The target is a polymerase nucleotidyl transferase domain-containing protein from Candidatus Pacearchaeota archaeon.

Target sequence: MANPRYLTREGEPTVELLQKLARAKEVYFGNLDGFCAKWFVEKDLLSNIHQVHLVGSHSSISDWHNDTSDIDFCLVNPNSLPQDLFRYKRDILNPILCPQDQEKRRWIDLYFVRELYQILPRGIDLTSYWNNI

Starting minibinder sequence: MSKEQRELKKEIERMLDEAEKMILERAAKKPGAEKAKEFTLEVLDFIREELEEGKILSYIRAQTEELVEVINKKL

Structure prediction before any mutation:
């Protein structure tokens, strides 16, 4: 059975999961302008998030998952270049969302793909929640 | 870590080693490749860091495949 901290028995996201999603969105967009200005990246390459999925160990509704692992979200952006995203993730996102001085269960880890078929195994689609928070 | 995950990790490590060899060999033969070489090595180092941190292997493989795409396009 899914970890009840993040998913209900029916597979719906809990308030706690949605709070982590909201923090991920806040950090992602809150630092985007500064990063793009510093590295001369066209903002539209990073700002057009078409889908967001819960992935990794917490995305299964049928299996118990250990509460010691991080939360993993996959952001789908067909316009992104891996080169621009790796610096954003390494220099901005990870230090804030995955700080080395905290346990992994507190981490929010973001993954990036250009197309949905690259999400393997398929996670839980949170796009409507992402768009409305 | 499962046996399947250990084998996938080894596969990714081999892909990264081969990508590094491609970057170095091609950049040595191509005038004006200094920025592309530096950039692709930066991406490679980042992917290795993610692998060491225990990030999700299927995504790391996808990132590695994208790095090879960039190498083939720019080098």
């Amino acid at each position: 059975m899914a970890n009840p901290r993040y998913l209900t028995r029916e597979g719906e996201p809990t308030v706690e999961l949605l709070q982590k999603l909201a923090r991920a969105k806040e950090v992602y967009f809150g630092n985007l302008d500064g990063f793009c200005a510093k590295w001369f990246v066209e903002k539209d390459l990073l700002s057009n998030i078409h889908q967001v999925h819960l992935v990794g160990s917490h995305s299964s509704i049928s299996d118990w998952h250990n509460d010691t692992s991080d939360i993993d979200f996959c952001l789908v952006n067909p316009n992104s270049l891996p080169q621009d995203l790796f610096r954003y993730k390494r220099d901005i996102l990870n230090p804030i969302l995955c700080p080395q001085d905290q346990e992994k269960r507190r981490w929010i880890d973001l993954y990036f793909v250009r197309e949905l078929y690259q999400i393997l195994p398929r996670g839980i689609d949170l796009t409507s929640y992402w768009n409305n928070i | 870590m499962s046996k399947e995950q250990r084998e996938l990790k080894k596969e990714i490590e081999r892909m990264l080693d081969e990508a590094e060899k491609m970057i170095l060999e091609r950049a040595a033969k191509k005038p004006g490749a200094e920025k592309a070489k530096e950039f692709t090595l930066e991406v490679l180092d980042f992917i290795r860091e993610e692998l060491e941190e225990g990030k999700i292997l299927s995504y790391i493989r996808a990132q590695t495949e994208e790095l090879v795409e960039v190498i083939n396009k720019k080098l």

All structures and binding changes described here are computed predictions, and none has been checked by measurement.

## Candidate 1: I56V

The binder replacement I56V is expected to reduce affinity. In the binder's loop, I56 rests against target D72 and Y111 and forms a backbone hydrogen bond to Y111. Valine is one carbon smaller and may fill this space less well, though no reliable bound model emerges to show it. The starting sequence remains the working design.

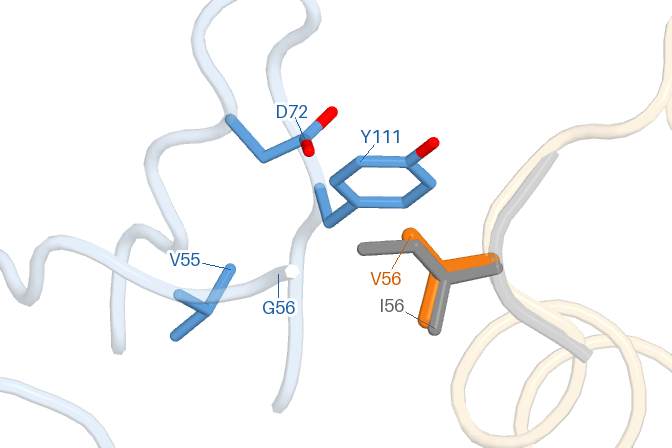
I56V beside target V55, D72 and Y111, with the old side chain gray, the new one orange and target residues blue. These views use one predicted model apiece and draw its polar contacts as dashes; the text goes by what most predictions agree on, which may be fewer bonds.

## Candidate 2: E42F

In helix 2, E42F is predicted to be damaging. The original glutamate only grazes target R90, and the candidate cannot be placed reliably, so the contacts explain little. Losing a negative charge near an arginine may contribute.

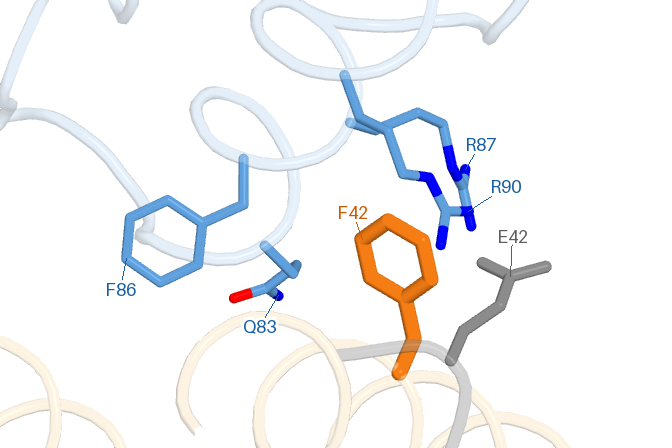
E42F with target Q83, F86, R87 and R90.

## Candidate 3: E53R and K73E

Together, E53R in helix 2 and K73E in helix 3 are expected to enhance affinity. Binder E53 has a backbone hydrogen bond to target K104, whereas arginine merely brushes target N94, Q100 and K104. Position 73 makes no lasting contact either way.

Elsewhere, binder I56 and A62 gain packing against target I119 and Q118, while contacts with target D72, V55 and C74 are lost. A shift in seating may explain the benefit, but neither replacement can be credited alone. Both enter the working design.

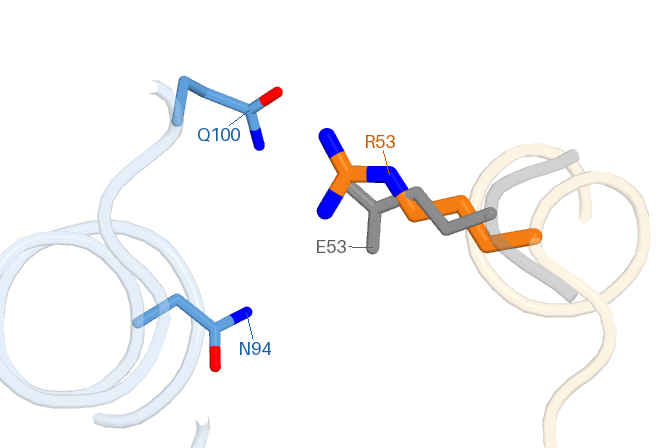
E53R near target N94 and Q100.

## Candidate 4: E50Y

E50Y is expected to reduce affinity sharply. The helix 2 glutamate forms a salt bridge with target K89, which neutral tyrosine cannot reproduce. That is a plausible cause, although the candidate's binding mode is uncertain. E50 stays.

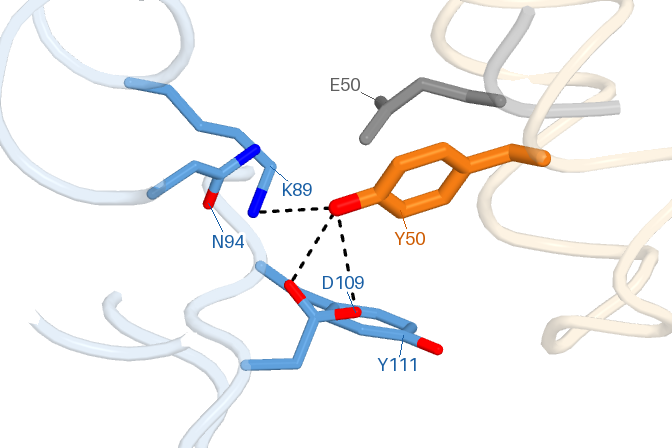
E50Y with target K89, N94, D109 and Y111.

## Candidate 5: E42D and Q63K

Combining E42D with Q63K is predicted to be severely damaging. In the working design, E42 now lies against target F86 and R90 and forms salt bridges with R87 and R90. Aspartate keeps the F86 contact and the R90 bridge but loses R87, perhaps because it is shorter. In helix 3, position 63 goes from skimming target F112 to hydrogen bonding with its backbone. The pair fares badly despite that new bond, and either member could be responsible.

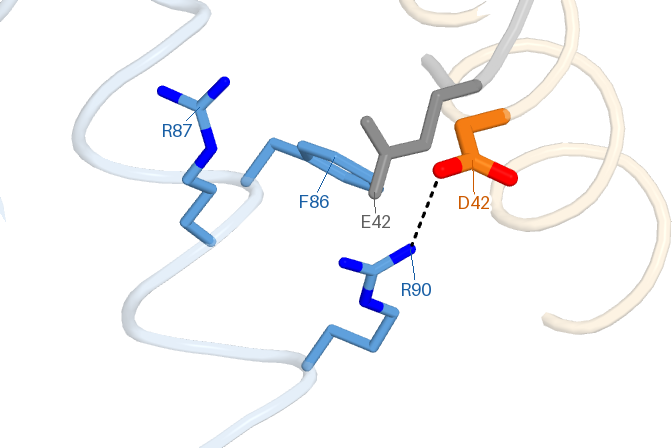
E42D beside target F86, R87 and R90.

## Candidate 6: E42R and E69L

E42R with E69L is expected to reduce affinity greatly. No dependable complex is modelled, but the chemistry suggests why. Arginine at binder position 42 brings positive charge toward target R87 and R90, while leucine in helix 3 cannot keep E69's salt bridge to target R114. Both glutamates stay.

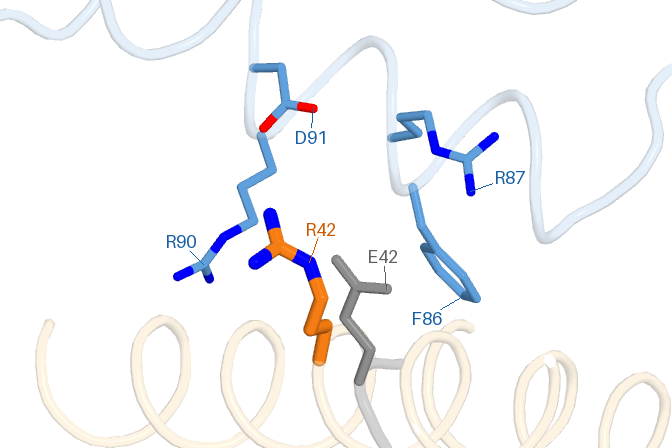
E42R among target F86, R87, R90 and D91.

## Candidate 7: F46L

On its own, F46L in helix 2 is predicted to be highly damaging. The phenylalanine nestles against target F86, K89 and R90, while leucine only grazes N94. Binder F39 and E42 also lose their hold on target F86. A broad ring probably covers this aromatic neighbor and the hydrocarbon stems of lysine and arginine better than a branched chain can.

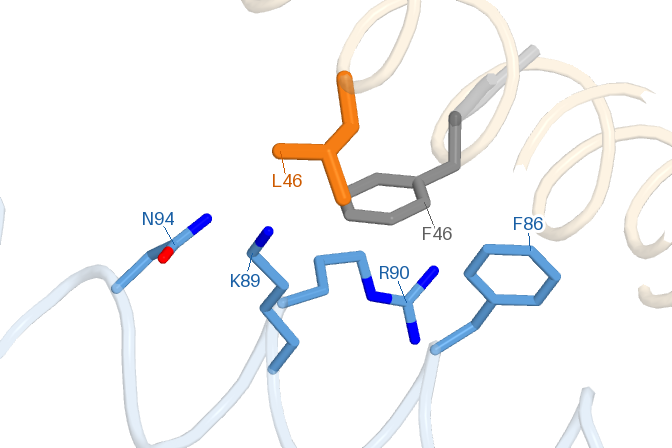
F46L with target F86, K89, R90 and N94.

## Candidate 8: E42H and F46Y

The pair E42H and F46Y is expected to reduce affinity substantially, and it yields no trustworthy bound structure. Mostly neutral histidine would likely give up the salt bridges to target R87 and R90. Tyrosine adds a hydroxyl to the ring that meets target F86, K89 and R90, but its separate effect is unknown.

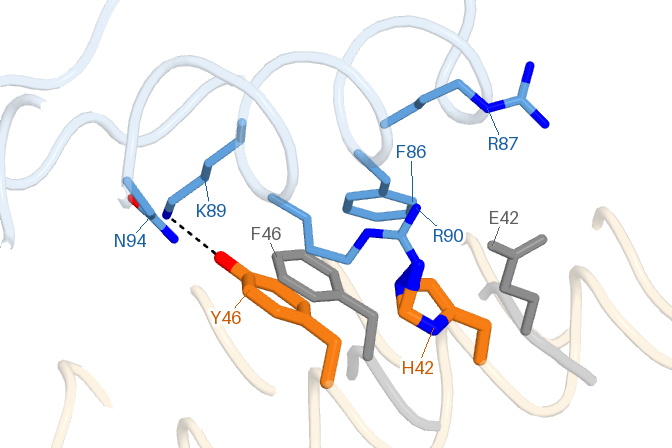
F46Y and E42H near target F86, R87, K89 and R90.

## Candidate 9: K55Y

In the binder's loop, K55Y is predicted to be strongly damaging. Tyrosine preserves the lysine's packing against target D109 and Y111 but loses the D109 salt bridge, which suggests that packing alone is insufficient here. Farther away, binder F39 and E42 also lose contact with target F86.

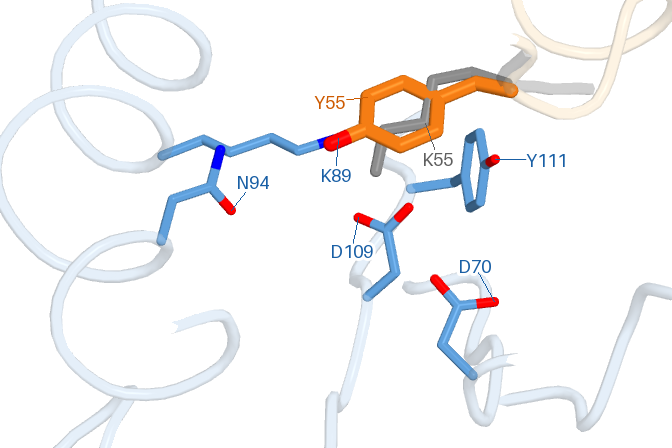
K55Y beside target K89, D109 and Y111.

## Candidate 10: K55E

Reversing the charge with K55E is expected to reduce affinity. Glutamate still touches target Y111 and adds a hydrogen bond to it, but it sits near the acidic target residues D72 and D109. Trading a salt bridge for repulsion probably outweighs the new bond. The working design keeps K55.

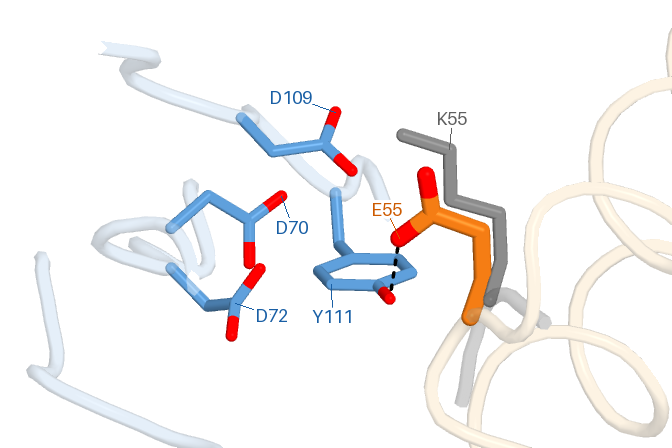
K55E with target D70, D72, D109 and Y111.

## Candidate 11: I56W

The loop replacement I56W is predicted to be damaging. Tryptophan meets target V55, Y111 and I119, as isoleucine does in the working design, but the backbone hydrogen bond to Y111 disappears. Taken with the valine result, this suggests that isoleucine's size and shape help seat the loop.

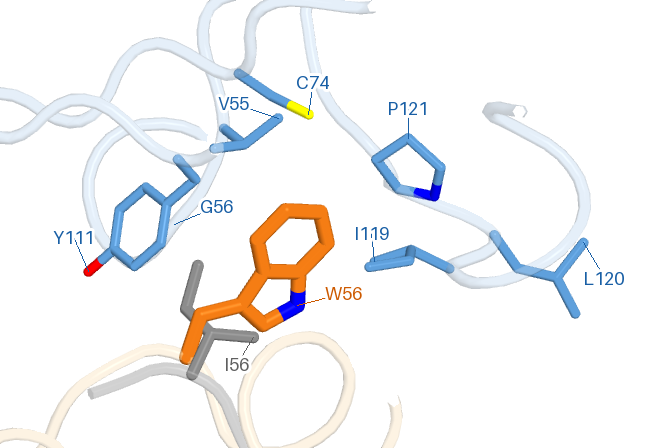
I56W among target V55, Y111 and I119.

## Candidate 12: F39M and E66M

Introducing F39M and E66M together is expected to reduce affinity markedly. In helix 2, F39 spans target Q83, F86 and R87, while methionine reaches only Q83. In helix 3, M66 keeps target P82 and gains F86, but gives up the glutamate's salt bridge to R114 and hydrogen bond to Q118. Lost aromatic coverage and lost polar pairing could both matter.

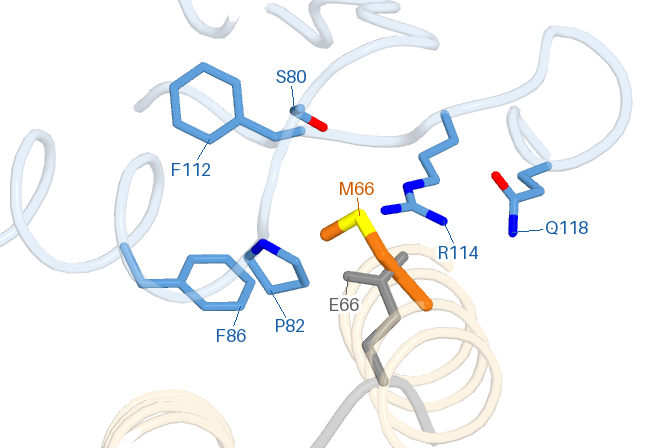
E66M with target P82, F86, R114 and Q118.

## Candidate 13: E66S

E66S alone is predicted to be damaging. Like methionine, serine contacts target P82 and F86 without engaging R114 or Q118. Because this replacement comes by itself, it is better evidence that the glutamate's charge and reach are useful.

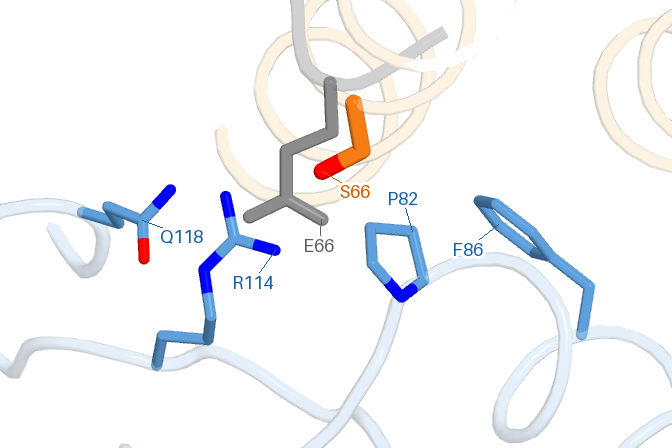
E66S near target P82, F86, R114 and Q118.

## Candidate 14: V43F

In helix 2, V43F is predicted to be advantageous. Valine touches only target F86, whereas phenylalanine also reaches Q83. The larger nonpolar surface probably fills out this patch, enough to offset losses elsewhere, including the bridge between binder E69 and target R114. F43 joins the working design.

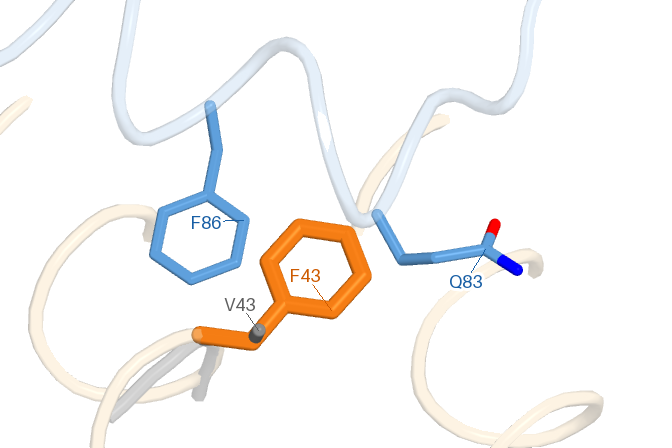
V43F beside target Q83 and F86.

## Candidate 15: F39Q and F46V

F39Q paired with F46V is expected to reduce affinity steeply. Binder Q39 retains target Q83 but loses F86 and R87, while V46 retains target F86 and R90 but loses K89. Removing both rings probably thins the packing along helix 2, although their shares cannot be separated.

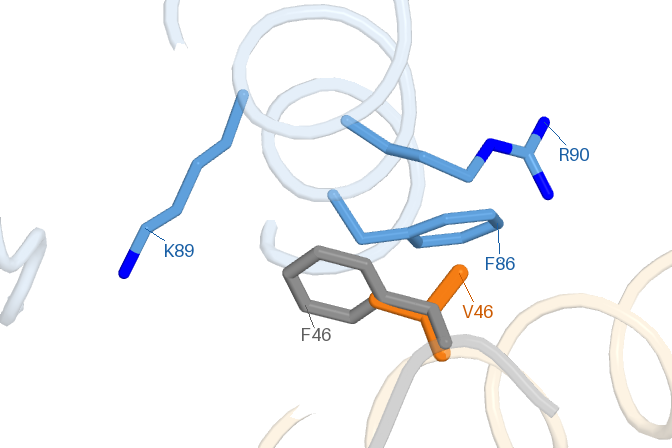
F46V with target F86, K89 and R90.

## Candidate 16: F46W

F46W is expected to enhance affinity. Tryptophan lies against the same target residues as phenylalanine, namely F86, K89 and R90, and its larger ring may cover them more fully. That reading fits the poor showing of leucine here. The bridge from binder E69 to target R114 also returns, and W46 is carried forward.

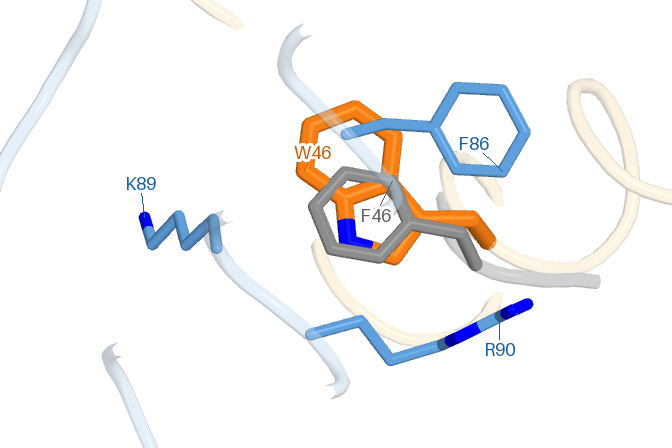
F46W beside target F86, K89 and R90.

## Candidate 17: K55R and A62G

Together, K55R and A62G are predicted to be damaging. The loop arginine keeps the salt bridge to target D109 and adds one to D70. Glycine, however, loses alanine's contact with target Q118 and may loosen helix 3, where E69 no longer pairs with target R114. Glycine is a plausible culprit, but arginine is not tested alone. Neither is adopted.

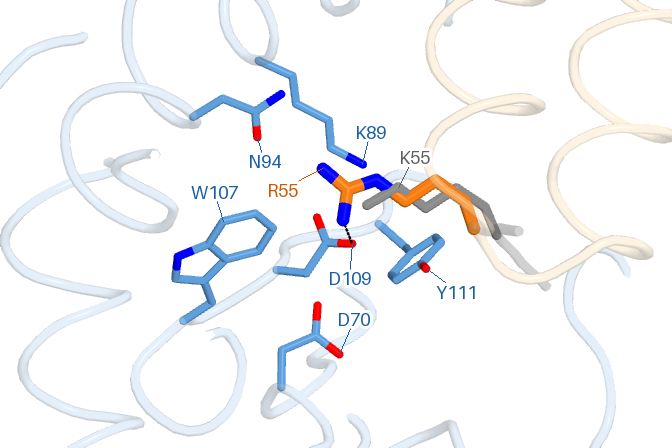
K55R among target D70, K89, D109 and Y111.

## The resulting design

The best design overall carries V43F, F46W, E53R and K73E. It has a confidently modelled interface, and its replacements together are expected to enhance affinity greatly over the start.

Final sequence: MSKEQRELKKEIERMLDEAEKMILERAAKKPGAEKAKEFTLEFLDWIREELERGKILSYIRAQTEELVEVINEKL

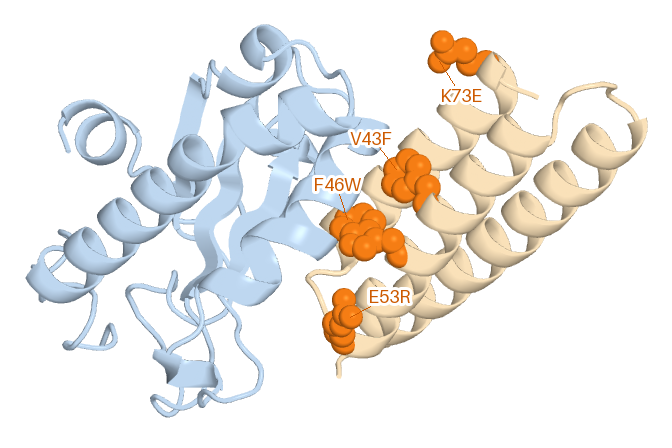
The whole final complex, with the target pale blue, the binder pale orange and side chains that differ from the start as orange spheres.

## What this target wants

The predictions favor broad aromatic coverage around target F86, supplied by F39, F43 and W46 on binder helix 2. Around that patch, they favor glutamates facing the target's basic residues: binder E42 against R87 and R90, E50 against K89, and E66 and E69 against R114.

In the binder's loop, the preferred residues are a lysine at 55, paired with target D109, and an isoleucine at 56, whose backbone bonds to target Y111. Binder Y59 adds packing against target Y111, V113 and I119, though it is never varied.

The models argue against swapping the ring at binder position 46 for a smaller aliphatic chain, resizing I56, or removing or reversing the paired charges. An added hydrogen bond or salt bridge does not guarantee better predicted affinity when existing contacts are lost along the way.